A minibinder on the helical surface of Prp

The surface to picture is a stretch of neighbouring helices on Prp, the ribosomal processing cysteine protease from Alicyclobacillus, where hydrophobic side chains lie among serines, asparagines and a few charged residues. A 72-residue minibinder covered it, mainly with its first two helices and the loop between them. All the structures here were predicted, and every binding outcome was computed from them rather than measured.

The target sequence was: MIELDVLLRGEGLEGFRVRGHAGYAEAGRDIVCAAVSVLVYNFINSAERFADTPLEVRDRGDELSCRFPPALNSRAKLLFDSMLFGIEQVAEQYPDHVRIRHVRAR

The binder began as: SSKKEIMDFVLQNFRKELQPVKGFSEKAKDEFLEFTVKNLFGAFAALTGGDASEKDFKRLKKKMKKILKEIQ

The predicted pose of the binder on its target:
Amino acid sequence: MIELDVLLRGEGLEGFRVRGHAGYAEAGRDIVCAAVSVLVYNFINSAERFADTPLEVRDRGDELSCRFPPALNSRAKLLFDSMLFGIEQVAEQYPDHVRIRHVRAR
Amino acid sequence: SSKKEIMDFVLQNFRKELQPVKGFSEKAKDEFLEFTVKNLFGAFAALTGGDASEKDFKRLKKKMKKILKEIQ
């Protein structure tokens, strides 16, 4: 199971955390894990490169965490919403392998 | 940043994240493409400020398909 935790503080976004493995297939052959990875890193890299939004990212293999600056600008927010929508579509197709949760960070 | 720079960046990231992937069947590659193409196009469209066309979508999809065919 991959768990995406959307981290909330008050009415704003603090970041997100991705944990676990989809368990759909063997590592390196898991299309669910690969799809989530592509979507997450597309957001991270695009926000830093083109949306003037440096992110604090830690990748430990089986857990990736990303902390946002106090407010995302509109371009970065749109990129994040696109990432979240994509992962929601994967979770709808593979509900036993991907789950999204909204978590208060404090 | 130009549309070419943004498309190349999106594709480079896609290729980089696929580097550890091996052993996808042709059917799995097709399914993977369908999962990812609209979302990557959405990122492209956001980064171009909405200056993204059906032609750009077809070009992105074609290049993504080529990258997937290179996986062993």
């Amino acid at each position: 199971m991959i768990e995406l935790d959307v981290l909330l503080r008050g009415e704003g976004l603090e970041g997100f955390r991705v944990r676990g493995h989809a368990g759909y297939a063997e590592a390196g052959r898991d299309i669910v894990c690969a799809a989530v990875s592509v979507l997450v890193y597309n957001f991270i890299n695009s926000a830093e490169r083109f949306a003037d939004t440096p992110l604090e990212v830690r990748d430990r293999g089986d857990e990736l965490s990303c902390r946002f600056p106090p407010a995302l600008n509109s371009r970065a927010k749109l990129l994040f919403d696109s990432m979240l929508f994509g992962i929601e579509q994967v979770a709808e197709q593979y509900p036993d392998h991907v789950r999204i949760r909204h978590v208060r960070a404090r | 940043s130009s549309k070419k720079e943004i498309m190349d960046f999106v594709l480079q990231n896609f290729r980089k994240e696929l580097q550890p992937v091996k052993g996808f069947s042709e059917k799995a590659k097709d399914e993977f493409l369908e999962f990812t193409v609209k979302n990557l196009f959405g990122a492209f469209a956001a980064l171009t400020g909405g200056d993204a066309s059906e032609k750009d979508f077809k070009r992105l999809k074609k290049k993504m398909k080529k990258i997937l065919k290179e996986i062993q």

We will compare each mutant with the working design, meaning the best one up to that point.

Let's begin in the binder's first helix with E17D. Glu17 hydrogen-bonded to the target's Ser37 and rested against its Val38 and Tyr41. The modelled interaction got weaker, and the binder could not be placed reliably. Aspartate keeps the charge but is one carbon shorter, so reach may have mattered.

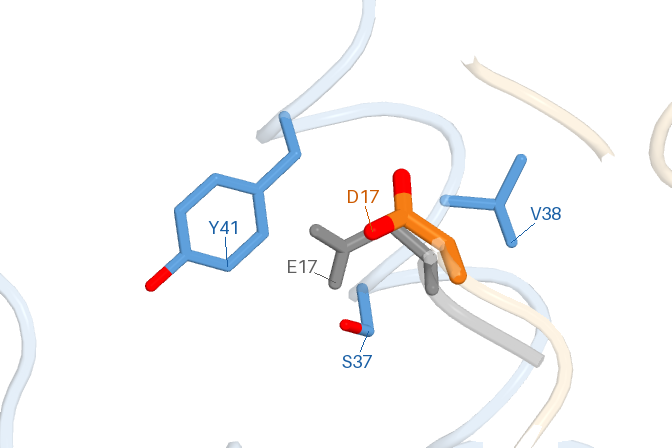
E17D beside target Ser37, Val38 and Tyr41, with the old side chain gray, the new one orange and target residues blue. The close-ups each come from a single predicted structure, whose polar contacts are dashed; some don't hold up in repeat predictions, and the text doesn't count them.

F24Y added a hydroxyl to a ring in the binder's connecting loop that lay against the target's Arg29, Asp30 and Ile31. Computed binding stayed about level. Tyrosine made a hydrogen bond to the Arg29 backbone but left Asp30, and the binder's Glu17 lost its bond to target Ser37. Perhaps the gains and losses cancelled.

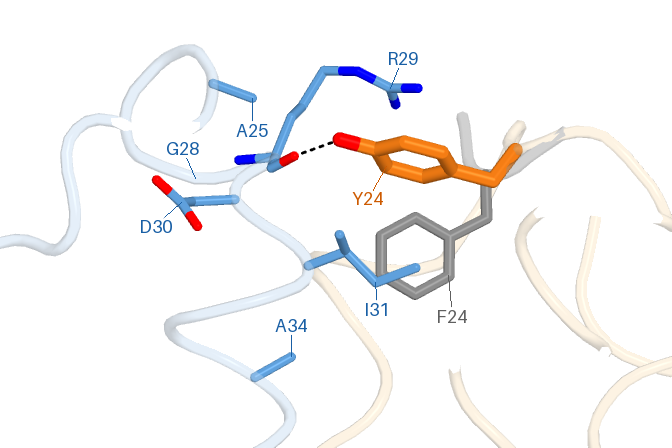
F24Y near target Arg29, Asp30 and Ile31.

F24W put a larger ring on that same patch, and the predicted effect was neutral. Tryptophan touched the target's Asp30, Ile31 and Ala34. The site seemed to accept different aromatic rings without preferring one, and Phe24 stayed.

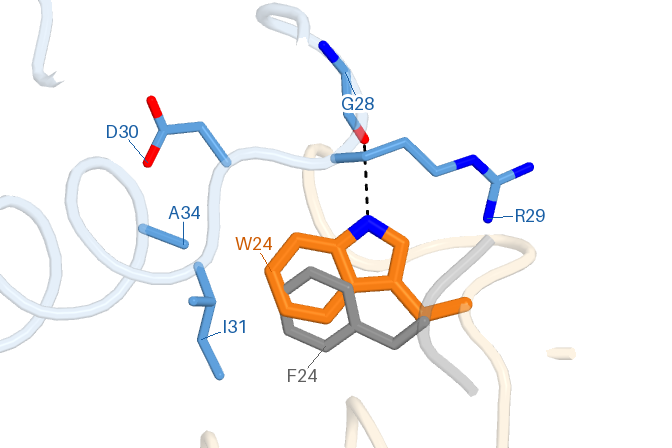
F24W with target Asp30, Ile31 and Ala34.

E17P returned to the glutamate that reached the target's Ser37, Val38 and Tyr41. Computed binding went down, with no dependable arrangement of the complex. Proline can disturb a helix, but like aspartate it also lacks glutamate's reach, which could account for both results.

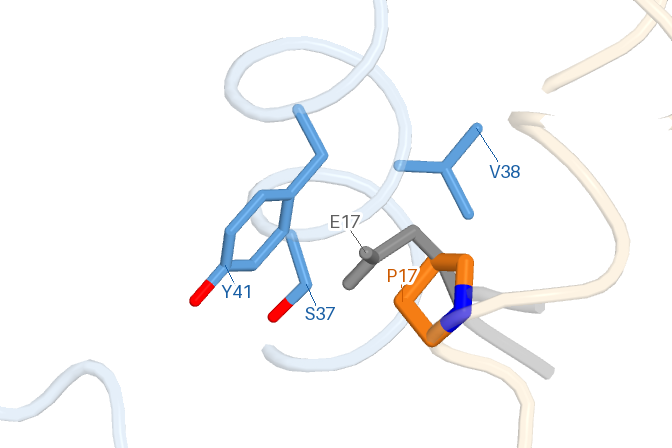
E17P facing target Ser37, Val38 and Tyr41.

In the binder's second helix, L47W replaced a leucine nestled among the target's Phe50, Arg75 and Leu79. The predicted effect was negative. The binder's position became uncertain, so we can only suspect that tryptophan was too bulky for the space.

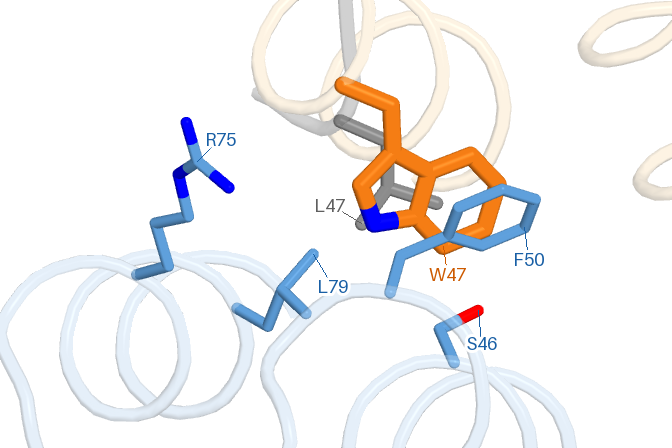
L47W among target Phe50, Arg75 and Leu79.

Earlier in that helix, E31Y changed a glutamate that only brushed the target's Ile31 and Tyr94. The modelled interaction held steady. The tyrosine merely grazed Tyr94, apparently finding little to bury its ring against, and was not kept.

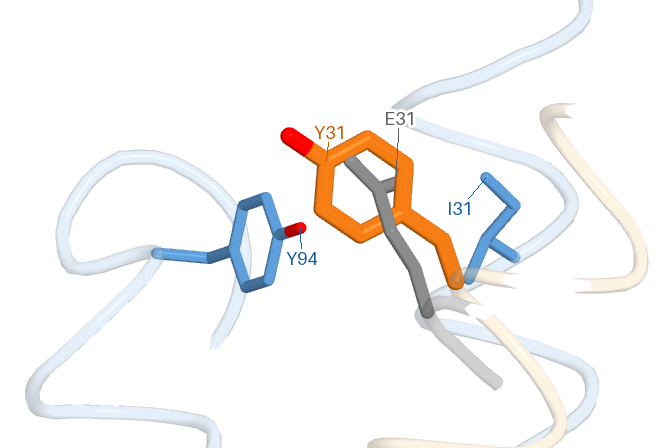
E31Y near target Ile31 and Tyr94.

One turn along, F35L replaced a ring that leaned on the target's Gln93 and Tyr94. Computed binding went up sharply. Leucine kept Tyr94 and met the target's Ala35 and Val90, while the binder's Ala28 and Glu31 settled against target Ile31. The smaller, branched side chain probably fitted this hydrophobic spot better and let the helix sit more snugly. This mutant became the working design.

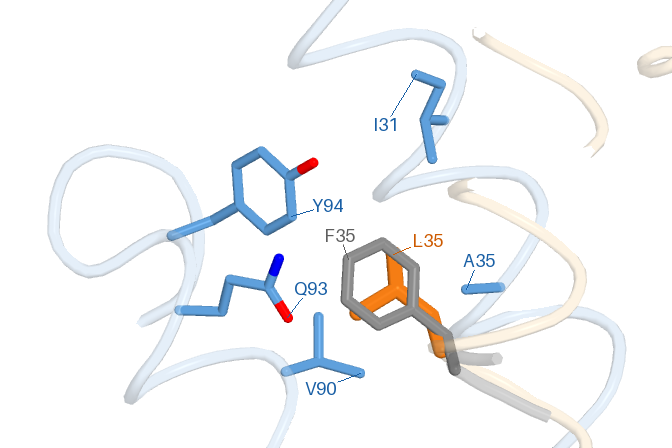
F35L among target Ala35, Val90, Gln93 and Tyr94.

On that background, A45Y enlarged a second-helix alanine that had no consistent contact with Prp. The modelled interaction got weaker. Tyrosine found no regular partner either. Elsewhere, binder Ala46 gained target Leu79 while binder Leu40 lost target Val38, which might reflect a shift of the helix, but the contacts gave no clear explanation.

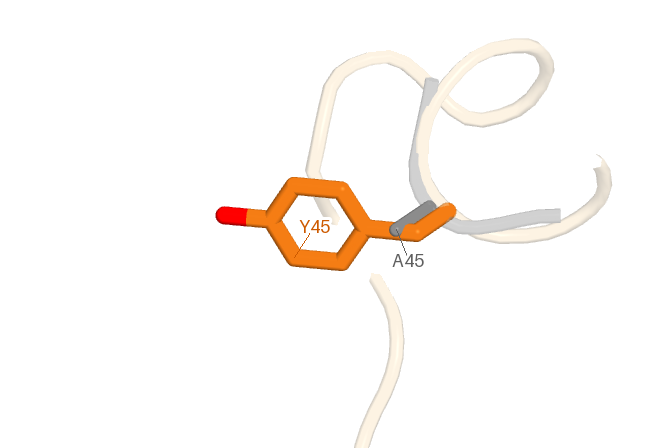
A45Y, with no target residue close enough to draw.

F32R introduced a charge where a second-helix phenylalanine covered the target's Ala34, Ala35 and Val38. Computed binding went down steeply, and no trustworthy placement emerged. Those small nonpolar side chains offer nothing to balance a charge, so arginine likely paid a price for burial while giving up the ring's packing.

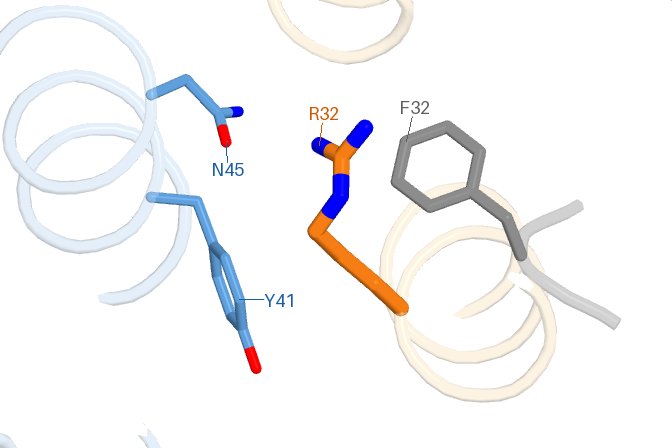
F32R, with the old binder laid onto the new pose, near target Tyr41 and Asn45.

Back in the first helix, N13H altered an asparagine that touched and hydrogen-bonded to the target's Asn45. The predicted effect was strongly negative. Yet histidine preserved both interactions, so the local contacts did not explain it. Farther off, binder Glu17 and Glu31 lost hydrogen bonds to target Ser37 and Tyr94, respectively, and binder Leu35 left target Val90. The larger ring may have nudged the whole binder out of its seat.

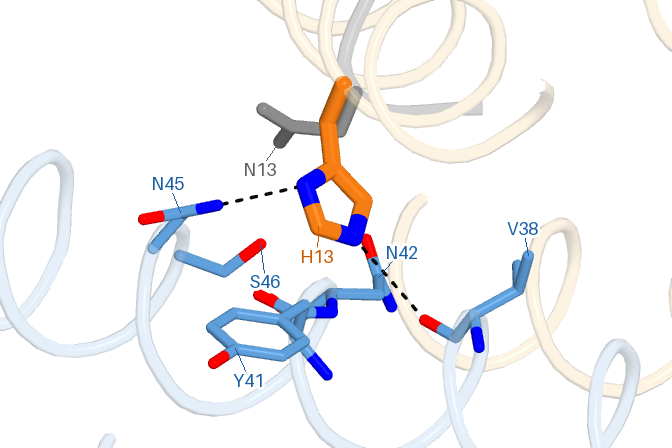
N13H beside target Tyr41, Asn42 and Asn45.

V10I added one carbon to a first-helix valine that just skimmed the target's Asn42. The modelled interaction got stronger. Isoleucine still only skimmed Asn42, and some packing elsewhere was lost, so the contacts left the gain unexplained. Isoleucine generally suits a helix better than valine does, which may have helped. The working design now carried F35L and V10I.

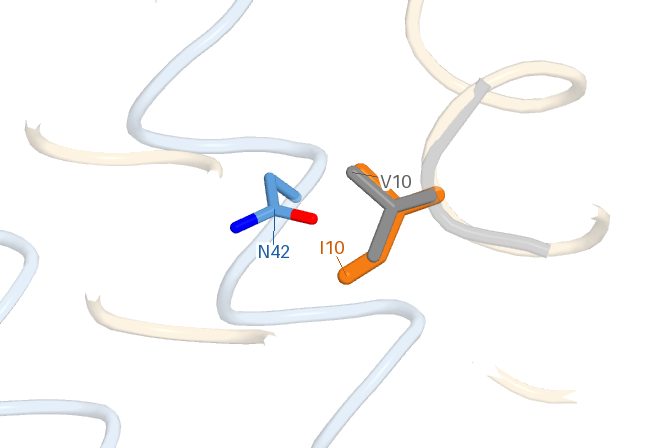
V10I near target Asn42.

N39G removed a second-helix side chain that pressed on the target's Leu39 and Gly86 and hydrogen-bonded to the backbone of its Ser82. Computed binding went up. Glycine made only glancing contact with those residues, but binder Glu31 and Phe32 gained packing against target Ile31, and binder Leu35 reached target Gln93. A salt bridge from binder Glu5 to target Arg49 was among the losses. Glycine usually costs helix stability, but here room for the helices to approach may have been worth more. N39G joined the working design.

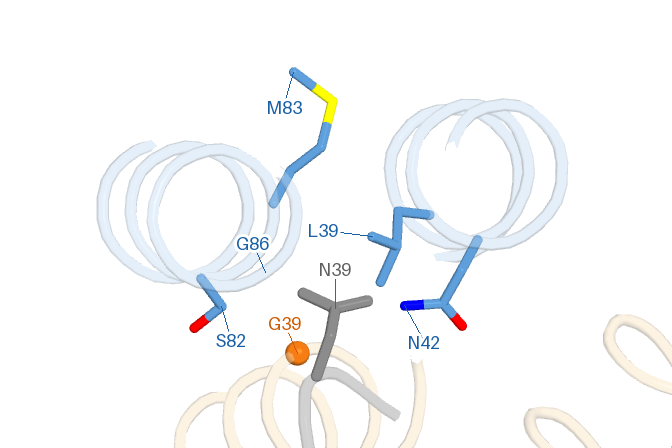
N39G opposite target Leu39, Ser82 and Gly86.

T36I made a second-helix side chain fully nonpolar where it sat on the target's Ala35 and Val38. The predicted effect was negligible. Isoleucine also reached target Leu39, but binder Phe32 lost Val38, suggesting that neighbours were sharing a limited surface. Thr36 remained.

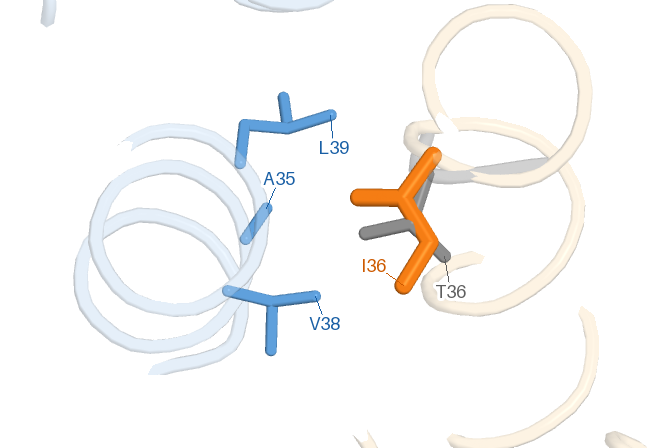
T36I against target Ala35, Val38 and Leu39.

E31N revisited the binder's Glu31, which by then lay against the target's Ile31 and hydrogen-bonded to its Tyr94. Computed binding hardly moved. Asparagine scarcely reached either partner, so those contacts probably contributed little. The working design kept its glutamate.

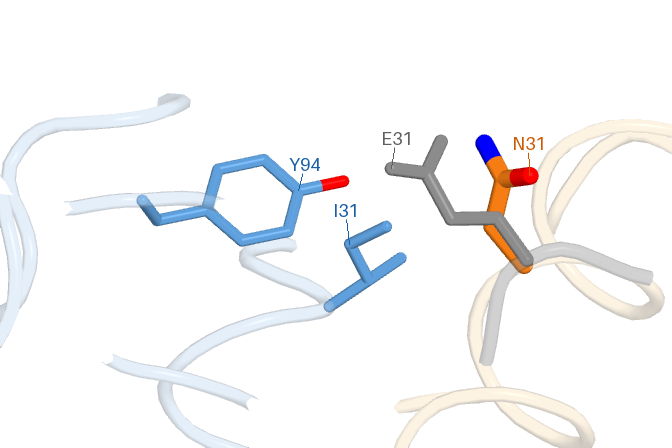
E31N beside target Ile31 and Tyr94.

Near the start of the first helix, E5L replaced a glutamate in faint contact with the target's Phe50. The modelled interaction was essentially unchanged. Leucine did settle onto the ring, but perhaps too near the edge of the interface to matter, and it was not carried forward.

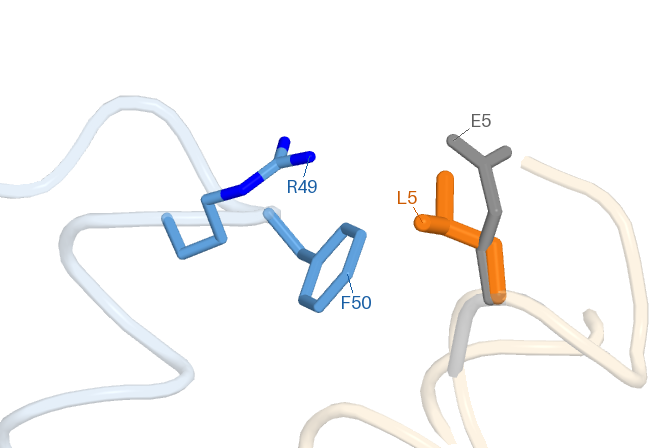
E5L near target Arg49 and Phe50.

E31D kept the charge but shortened the glutamate that met the target's Ile31 and Tyr94. Computed binding was much as before. Aspartate lost the hydrogen bond and only brushed both residues. Together with the tyrosine and asparagine mutants, this pointed to a tolerant position.

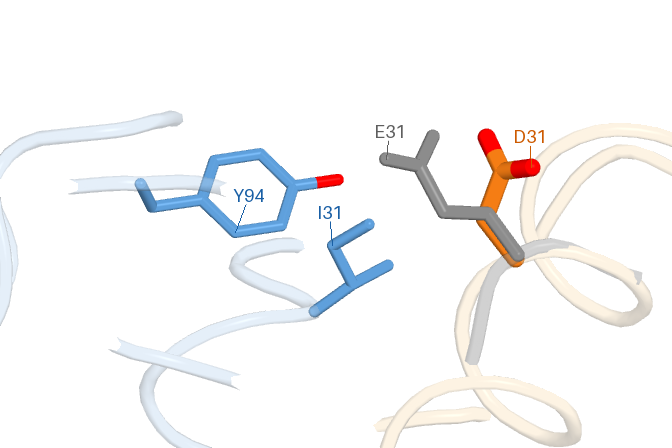
E31D with target Ile31 and Tyr94.

The best design overall therefore combined F35L, V10I and N39G. Its modelled interaction was far stronger than that of the starting binder, and its interface was predicted with confidence.

Its sequence was: SSKKEIMDFILQNFRKELQPVKGFSEKAKDEFLELTVKGLFGAFAALTGGDASEKDFKRLKKKMKKILKEIQ

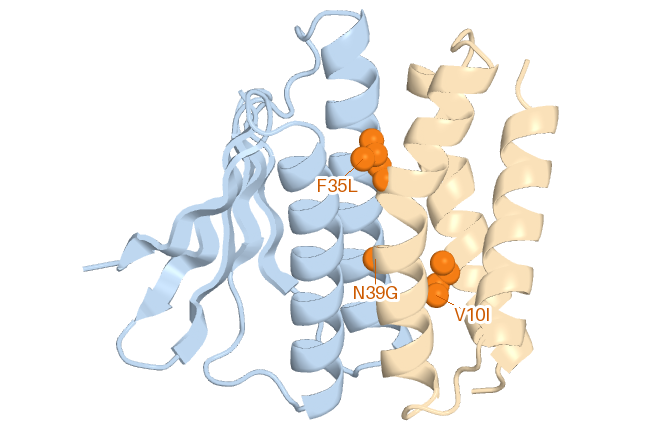
The final complex, with the target pale blue, the binder pale orange and the side chains that differ from the start as orange spheres.

So what did this surface want from a binder? The predictions favored closely fitted hydrophobic side chains along the binder's second helix. That meant Phe32 over the target's Ala34, Ala35 and Val38, leucine rather than phenylalanine at binder position 35 against target Val90 and Tyr94, and Leu47 beside target Phe50 and Leu79. They also favored glycine over asparagine at binder position 39, opposite target Ser82 and Gly86. On the first helix, they preferred Ile10, a compact Asn13 bonding to target Asn45, and the full length of Glu17 across target Val38 and Tyr41.

Binder position 24 accepted each aromatic ring tried, and positions 5, 31 and 36 tolerated their mutations without a predicted gain. The predictions argued against a charge at 32, larger rings at 13, 45 and 47, and aspartate or proline at 17. On this surface, they seemed to favor a side chain of suitable size over one that simply added a contact.